Antibody design against a TfoX N-terminal domain-containing protein

The target is a TfoX N-terminal domain-containing protein from Pseudomonadota: MNFDEICDFFPNEHAGVEVSTMMGSKCLRYKGAFIGMYFNKADALIIKVSADRVNELLDSGHGLEFNYTKKRFKEWVLIPSEDEDEFEAYMLEAMQFAQTTAK

The starting antibody Fv, with heavy and light chains each numbered sequentially: VH: EVQLVQSGAEVKKPGASVKVSCKASGYTFDRYIYHWVRQAPGQGLEWIGYIAPMFGVITYRRKFQGRVTMTADTSTSTVYMELSSLRSEDTAVYYCARANTLYRTGDGFDYWGQGTLVTVSS VL: DVQVTQSPSSLSASVGDRVTITCRSSQSPTKRYSINFSSWYLHKPGKAPQLLIYEDSKRASGVPDRFSGSGSGTDFTLTISSLQPEDFATYYCQQTIDGTFTFGQGTKVEIK

The two are predicted to dock like this:
Amino acid sequence: MNFDEICDFFPNEHAGVEVSTMMGSKCLRYKGAFIGMYFNKADALIIKVSADRVNELLDSGHGLEFNYTKKRFKEWVLIPSEDEDEFEAYMLEAMQFAQTTAK
Amino acid sequence: EVQLVQSGAEVKKPGASVKVSCKASGYTFDRYIYHWVRQAPGQGLEWIGYIAPMFGVITYRRKFQGRVTMTADTSTSTVYMELSSLRSEDTAVYYCARANTLYRTGDGFDYWGQGTLVTVSS
Amino acid sequence: DVQVTQSPSSLSASVGDRVTITCRSSQSPTKRYSINFSSWYLHKPGKAPQLLIYEDSKRASGVPDRFSGSGSGTDFTLTISSLQPEDFATYYCQQTIDGTFTFGQGTKVEIK
Repeated sequence: MNFDEICDFFPNEHAGVEVSTMMGSKCLRYKGAFIGMYFNKADALIIKVSADRVNELLDSGHGLEFNYTKKRFKEWVLIPSEDEDEFEAYMLEAMQFAQTTAK
Repeated sequence: EVQLVQSGAEVKKPGASVKVSCKASGYTFDRYIYHWVRQAPGQGLEWIGYIAPMFGVITYRRKFQGRVTMTADTSTSTVYMELSSLRSEDTAVYYCARANTLYRTGDGFDYWGQGTLVTVSS
Repeated sequence: DVQVTQSPSSLSASVGDRVTITCRSSQSPTKRYSINFSSWYLHKPGKAPQLLIYEDSKRASGVPDRFSGSGSGTDFTLTISSLQPEDFATYYCQQTIDGTFTFGQGTKVEIK
């Protein structure tokens, strides 16, 4: 499922998920909290998950480091576009992480 | 209290440059995106571009490409916009504004600076 | 460049009237994984603009519920359900298209 398909699907299937923008680009948010977006510069999905989960994904090789900022974003990881069939599952992880940190 | 405080009015001659500052306070500076918008006399609002310090991303409206430079200084919580090769039609009030990034809603410009009048006259 | 056109350019209305302002862009998004969103701003002389509506229909903090936004694609609408004396101002739409931000030319609302 590509990012456009996820953006069509998730708000209808998951209460609190909405399509939004960040820097003029399409993203998903859960109750205002950013959960993911497609990052064209890296041809990859950004998801926001716990720092421990980021490290697991980096160690296993399933995720790539997000190193496009001055400060390290411990909770951001890239999922390469070649793993598009798994984007839905990864976005679900990001939504679940936002649910545990929502206030 | 969230505030964006801009530098004072400037009078410039054609061909000169101007650098306007916008100092942020009352919040975490680098979690936001900073837009610049101008309004010439009798005209509407015109978007110039933005700088996103946390991402190291800068985007300029095509019309201003090559004449505008935006920078940020995280240590002083200040963003800058420099416009070069000034013309009389660059006479305007220049505003900085912030937009949300990761932690709240959307690309709406929720807080604005007070504006800086730049007058370009011979 | 994208152009954004508001209609009408100006209007006069009485307190209590329903006011509708439209906003149309010259083109649809062309970049992969992009979307148009609209925002609406109120602007009074000598003051900075004030955000009213973002992401088409969401009211900014502190904005009265008489302000509502609607639309999608290239066509968006601001509605003021019952105009108040403090609503006399110039209104700007802004559309976000292909990672850029474009303001409409403005709509001046005058209270009779």

None of these antibodies has been made or assayed, and all structures and binding effects are computed.

1. What does heavy p.Asp107Ser do in CDR-H3, where the aspartate rests against target Thr21 and hydrogen-bonds to it and to the backbone of Met23 and Gly24? Computed binding goes down sharply from the starting design, and no reliable pose emerges. Serine is probably too short to span those partners, and it lacks the carboxylate's charge.

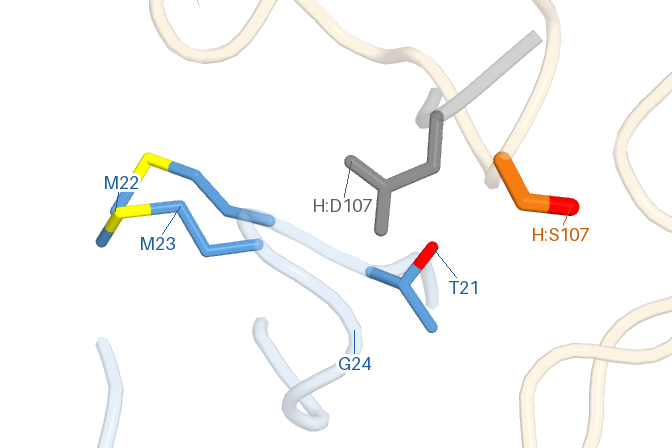
Heavy p.Asp107Ser laid onto the earlier pose, with the old side chain gray, the new one orange and target Thr21 to Gly24 blue. Dashes in these pictures mark polar contacts in a single prediction; a bond that most other predictions lack is treated as absent in the text.

2. How does heavy p.Met54Phe fare in CDR-H2, where the methionine lies against target Phe73? It ranks about the same as the start and is not kept. The ring touches target Lys71 as well as Phe73, but heavy Leu102 stops packing against target Phe34 and heavy Arg104 loses a hydrogen bond to target Arg29. The gains and losses may cancel.

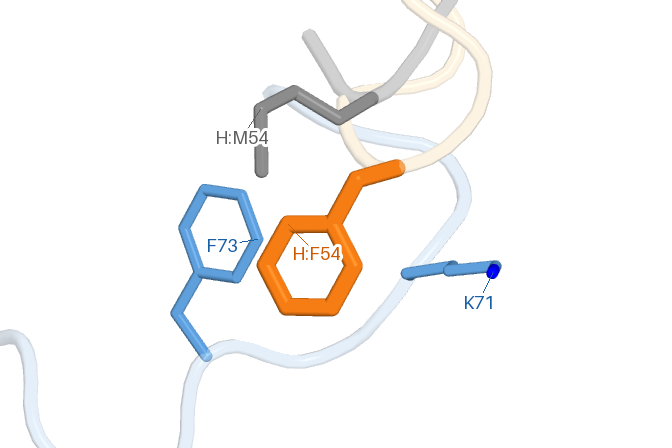
Heavy p.Met54Phe with target Lys71 and Phe73.

3. What if heavy p.Asp107Ile puts a hydrocarbon where the aspartate bonds to target Thr21, Met23 and Gly24? The design is predicted to bind far more weakly than the start. Its placement on the target is uncertain, but an isoleucine side chain cannot accept hydrogen bonds and would probably leave polar target groups without partners.

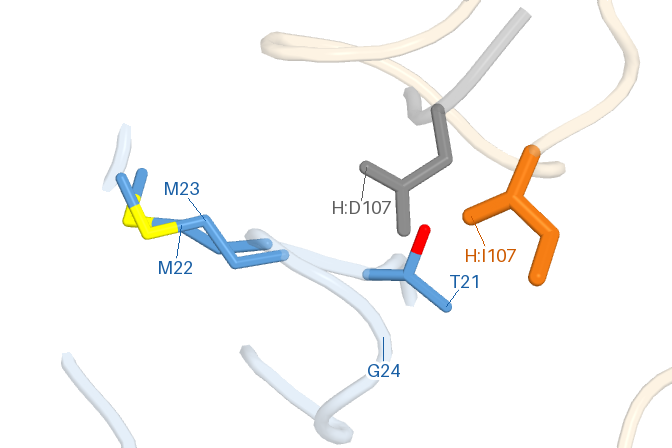
Heavy p.Asp107Ile beside target Thr21 to Gly24.

4. And heavy p.Asp107Ala, which leaves a methyl group facing that same target stretch? This too ranks far worse than the start, with no dependable pose. Since alanine is unlikely to crowd anything, the result points to the loss of the aspartate's own interactions.

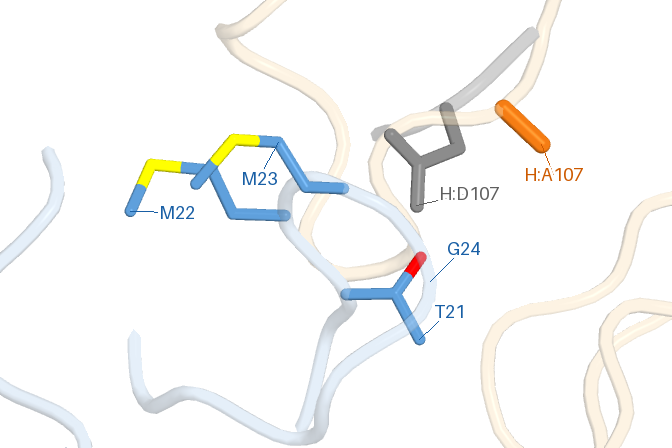
Heavy p.Asp107Ala laid onto the earlier pose, with target Thr21 to Gly24.

5. What comes of heavy p.Thr101Ile in CDR-H3, where the threonine's backbone hydrogen-bonds to target Arg29? The design is predicted to bind more tightly and becomes the best design so far. Isoleucine keeps that bond and adds packing against target Met22, plausibly because it retains threonine's branched shape while offering a nonpolar surface. Heavy Met54 gains target Trp76, and heavy Phe55 trades target Thr69 and Phe73 for Phe39 and Phe66. A salt bridge from heavy Asp30 to target Lys71 is lost.

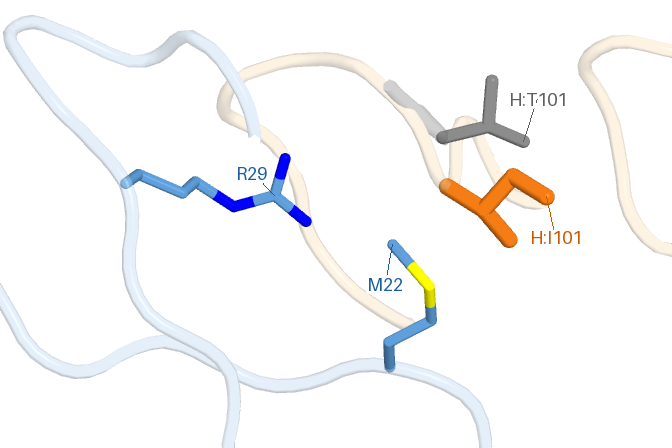
Heavy p.Thr101Ile with target Met22 and Arg29.

6. With heavy Ile101 carried forward, what does heavy p.Asp107Gln do? The aspartate now lies along target Thr21 to Met23 and bonds to Thr21, Met23 and Gly24. Replacing it is expected to reduce affinity greatly, and the complex cannot be placed with confidence. Glutamine can hydrogen-bond, but it is longer and neutral, so polarity alone seems insufficient.

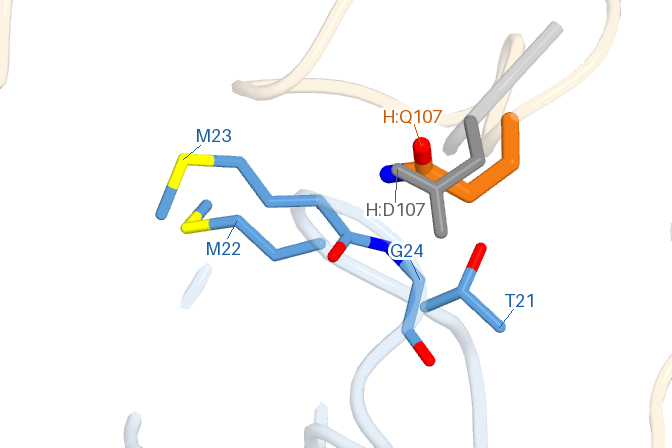
Heavy p.Asp107Gln beside target Thr21 to Gly24.

7. How does heavy p.Phe55Leu affect CDR-H2, whose ring sits among target Met22, Met23, Phe39, Phe66 and Trp76? It is predicted to bind worse than the best design so far. Leucine holds on to target Met23, Phe66 and Trp76 but loses Met22 and Phe39. The smaller side chain probably fills this patch of methionines and aromatic rings less completely.

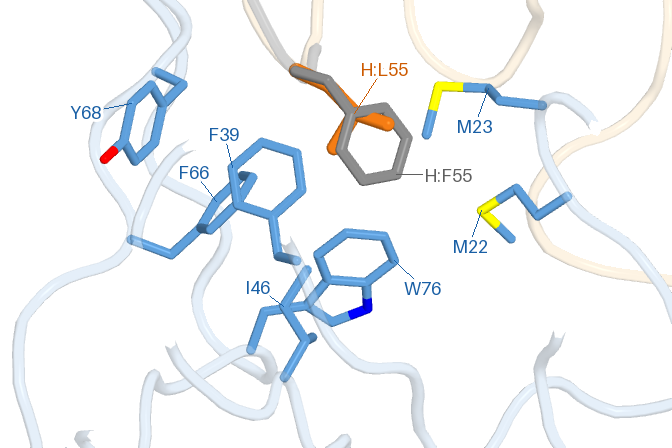
Heavy p.Phe55Leu among target residues including Met22, Met23, Phe39, Phe66 and Trp76.

8. What about heavy p.Pro53Thr, at a CDR-H2 proline that only grazes target Tyr68 and Thr69? Computed binding is essentially unchanged, and the proline stays. Threonine brushes the same residues just as lightly, which suggests that neither side chain contributes much directly.

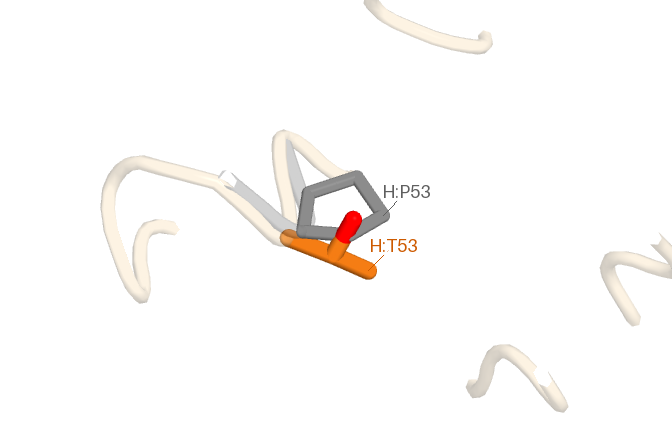
Heavy p.Pro53Thr, with no target residue near enough to draw.

9. What follows from heavy p.Ile101Pro, where isoleucine touches target Met22 and bonds through its backbone to Arg29? The design ranks worse than the best design so far. Proline preserves both contacts, yet CDR-H2 changes: heavy Met54 leaves target Trp76, heavy Phe55 leaves target Phe39, and heavy Gly56 loses its bond to target Lys41. Proline's constrained backbone may alter how the neighbouring loops sit.

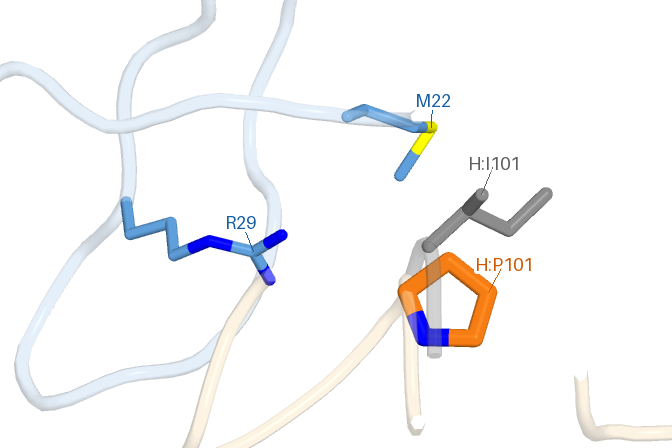
Heavy p.Ile101Pro with target Met22 and Arg29.

10. What does heavy p.Gly106Gln do in CDR-H3, where glycine skims target Ser20, Thr21 and Arg29? Computed binding goes down steeply, and the swap is dropped. Glutamine finds no lasting target partner, while heavy Phe55 and Gly56 again lose target Phe39 and Lys41. A side chain this long may not fit without shifting the antibody.

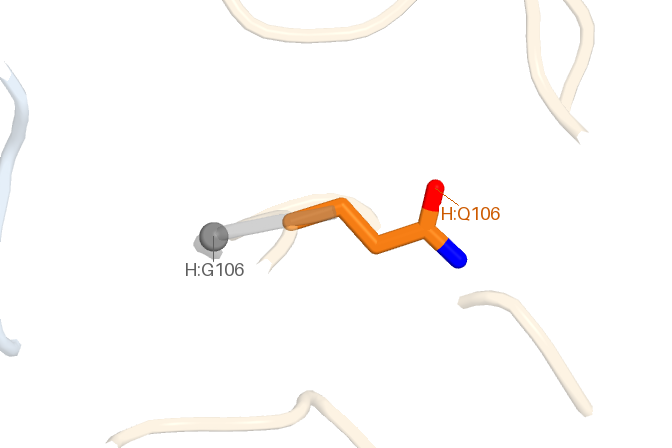
Heavy p.Gly106Gln, with the old binder laid onto the new pose and no target residue near enough to draw.

11. What does heavy p.Gly106Ala do at that same glycine beside target Ser20, Thr21 and Arg29? This swap is expected to enhance affinity, and it joins heavy Ile101 in the best design so far. Alanine still only skims those residues. Elsewhere heavy Ile101 gains target Trp76 and light Phe101 gains target Met23, although light Arg32 loses a salt bridge to target Glu84. Alanine's own contacts do not explain the gain; a methyl group may steady the loop while taking little room.

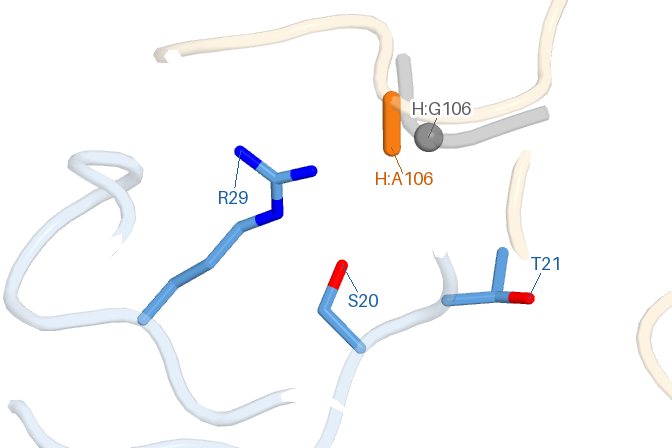
Heavy p.Gly106Ala with target Ser20, Thr21 and Arg29.

12. Next to the new alanine, how does heavy p.Asp107Thr fare? The aspartate presses against target Thr21 and Met22 and still bonds to Thr21, Met23 and Gly24. The design is predicted to bind far worse, and it yields no trustworthy pose. As with serine, a neutral hydroxyl apparently cannot stand in for the carboxylate.

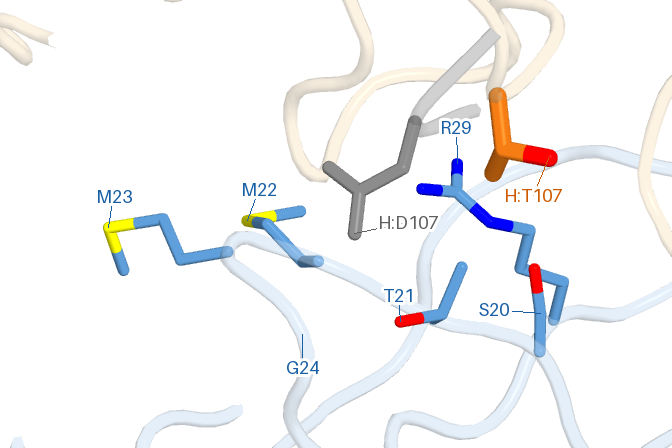
Heavy p.Asp107Thr laid onto the earlier pose, with target Ser20 to Gly24 and Arg29.

13. What happens with light p.Gly99Gln in CDR-L3, where glycine makes faint contact with target Met23 and Gly24? The design is predicted to bind more weakly than the best design so far. Glutamine settles against target Gly24 and hydrogen-bonds to Ser25, but heavy Arg31, Gly56 and Val57 lose their respective contacts with target Phe73, Lys41 and Met23. The local gain seems to come at the heavy chain's expense.

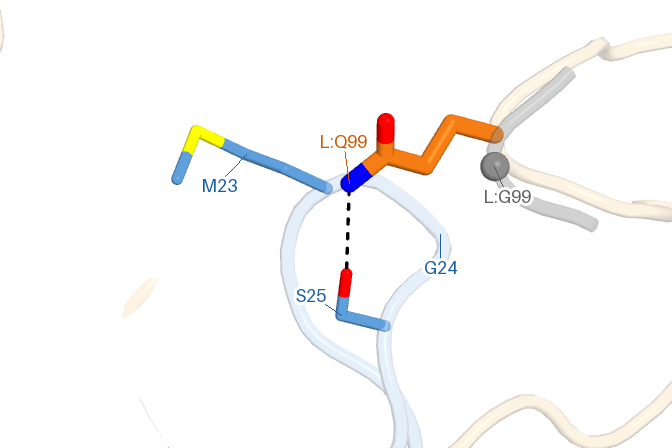
Light p.Gly99Gln with target Met23, Gly24 and Ser25.

14. What is the effect of heavy p.Asp30Asn, which neutralizes a CDR-H1 residue that scarcely reaches target Phe73? It ranks far worse than the best design so far. Asparagine only grazes target Lys71, heavy Arg31 loses target Phe73, and heavy Phe55 exchanges target Phe39 for Thr69 and Phe73. The charge may help position these loops, but the residue's own contacts do not account for so large an effect.

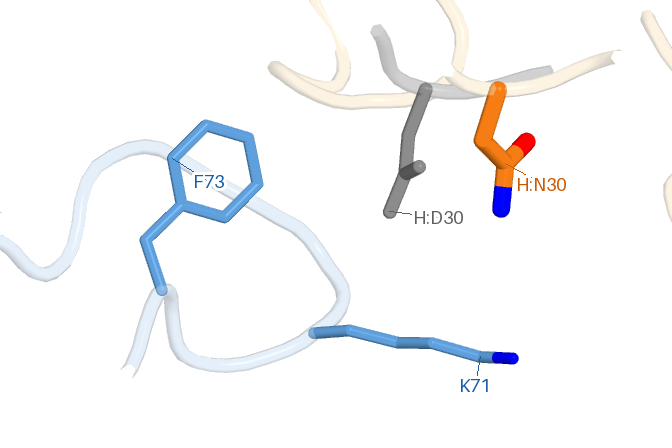
Heavy p.Asp30Asn with target Lys71 and Phe73.

15. How does heavy p.Ile101Leu compare, now that isoleucine touches target Met22 and Trp76 and bonds to Arg29? Computed binding goes down, so isoleucine stays. Leucine keeps target Met22 and the backbone bond but misses Trp76, and heavy Phe55 loses target Met22 and Phe39. The two side chains are isomers, so the position of the branch probably matters.

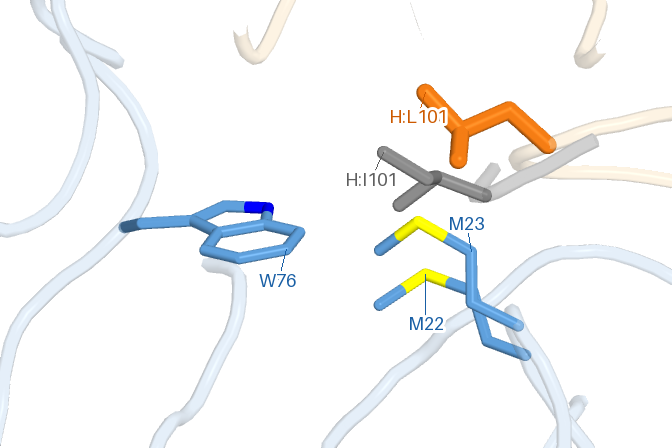
Heavy p.Ile101Leu with target Met22, Met23 and Trp76.

16. What does heavy p.Gly56Asp do in CDR-H2, where the glycine's backbone hydrogen-bonds to target Lys41? The swap is expected to reduce affinity greatly and is not kept. Aspartate instead lies against target Lys70 and forms a salt bridge with it, while heavy Phe55 loses target Phe39 and heavy Val57 loses target Met23. The new pairing, or the loss of glycine's backbone freedom, may draw the loop away from its hydrophobic partners.

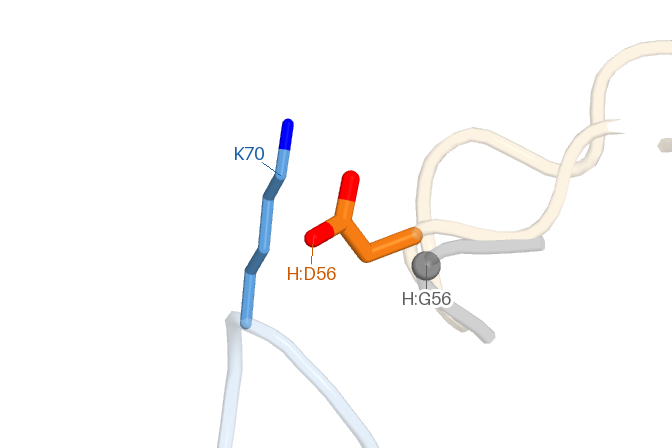
Heavy p.Gly56Asp with target Lys70, the old binder laid onto the new pose.

The best design overall is design 11, which carries heavy p.Thr101Ile and p.Gly106Ala and is predicted to bind far more tightly than the start, with a confidently modelled interface: VH: EVQLVQSGAEVKKPGASVKVSCKASGYTFDRYIYHWVRQAPGQGLEWIGYIAPMFGVITYRRKFQGRVTMTADTSTSTVYMELSSLRSEDTAVYYCARANILYRTADGFDYWGQGTLVTVSS VL: DVQVTQSPSSLSASVGDRVTITCRSSQSPTKRYSINFSSWYLHKPGKAPQLLIYEDSKRASGVPDRFSGSGSGTDFTLTISSLQPEDFATYYCQQTIDGTFTFGQGTKVEIK

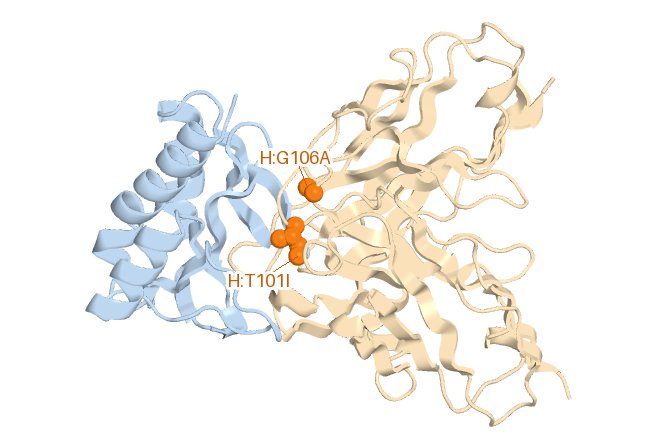
The whole final complex, with the target pale blue, the binder pale orange and side chains that differ from the start as orange spheres.

What does this target want from a binder? In CDR-H3, the predictions favor heavy Asp107, whose short, charged side chain bonds to target Thr21 and the backbone of Met23 and Gly24. Beside it they prefer a small alanine at heavy position 106 to either glycine or glutamine. At heavy position 101 they favor isoleucine, nonpolar and branched close to the backbone, against target Met22 and Trp76.

In CDR-H2 they favor an aromatic heavy Phe55 in the patch formed by target Met22, Met23, Phe39, Ile46, Phe66 and Trp76, followed by glycine at heavy position 56. The ring's contact with target Phe39 disappears in many lower-ranked designs, though it never changes alone. Heavy positions 53 and 54 each tolerate the one swap tried. The modelled light chain adds Tyr33 against target Phe3, Asp4 and Tyr38, and a salt bridge from light Lys58 to target Glu18, but no swap tests these.

The predictions argue against replacing heavy Asp107, putting asparagine at heavy position 30, or exchanging the glycines tried here for glutamine or aspartate. They also disfavor a new hydrogen bond or salt bridge that comes at the cost of the heavy chain's existing packing.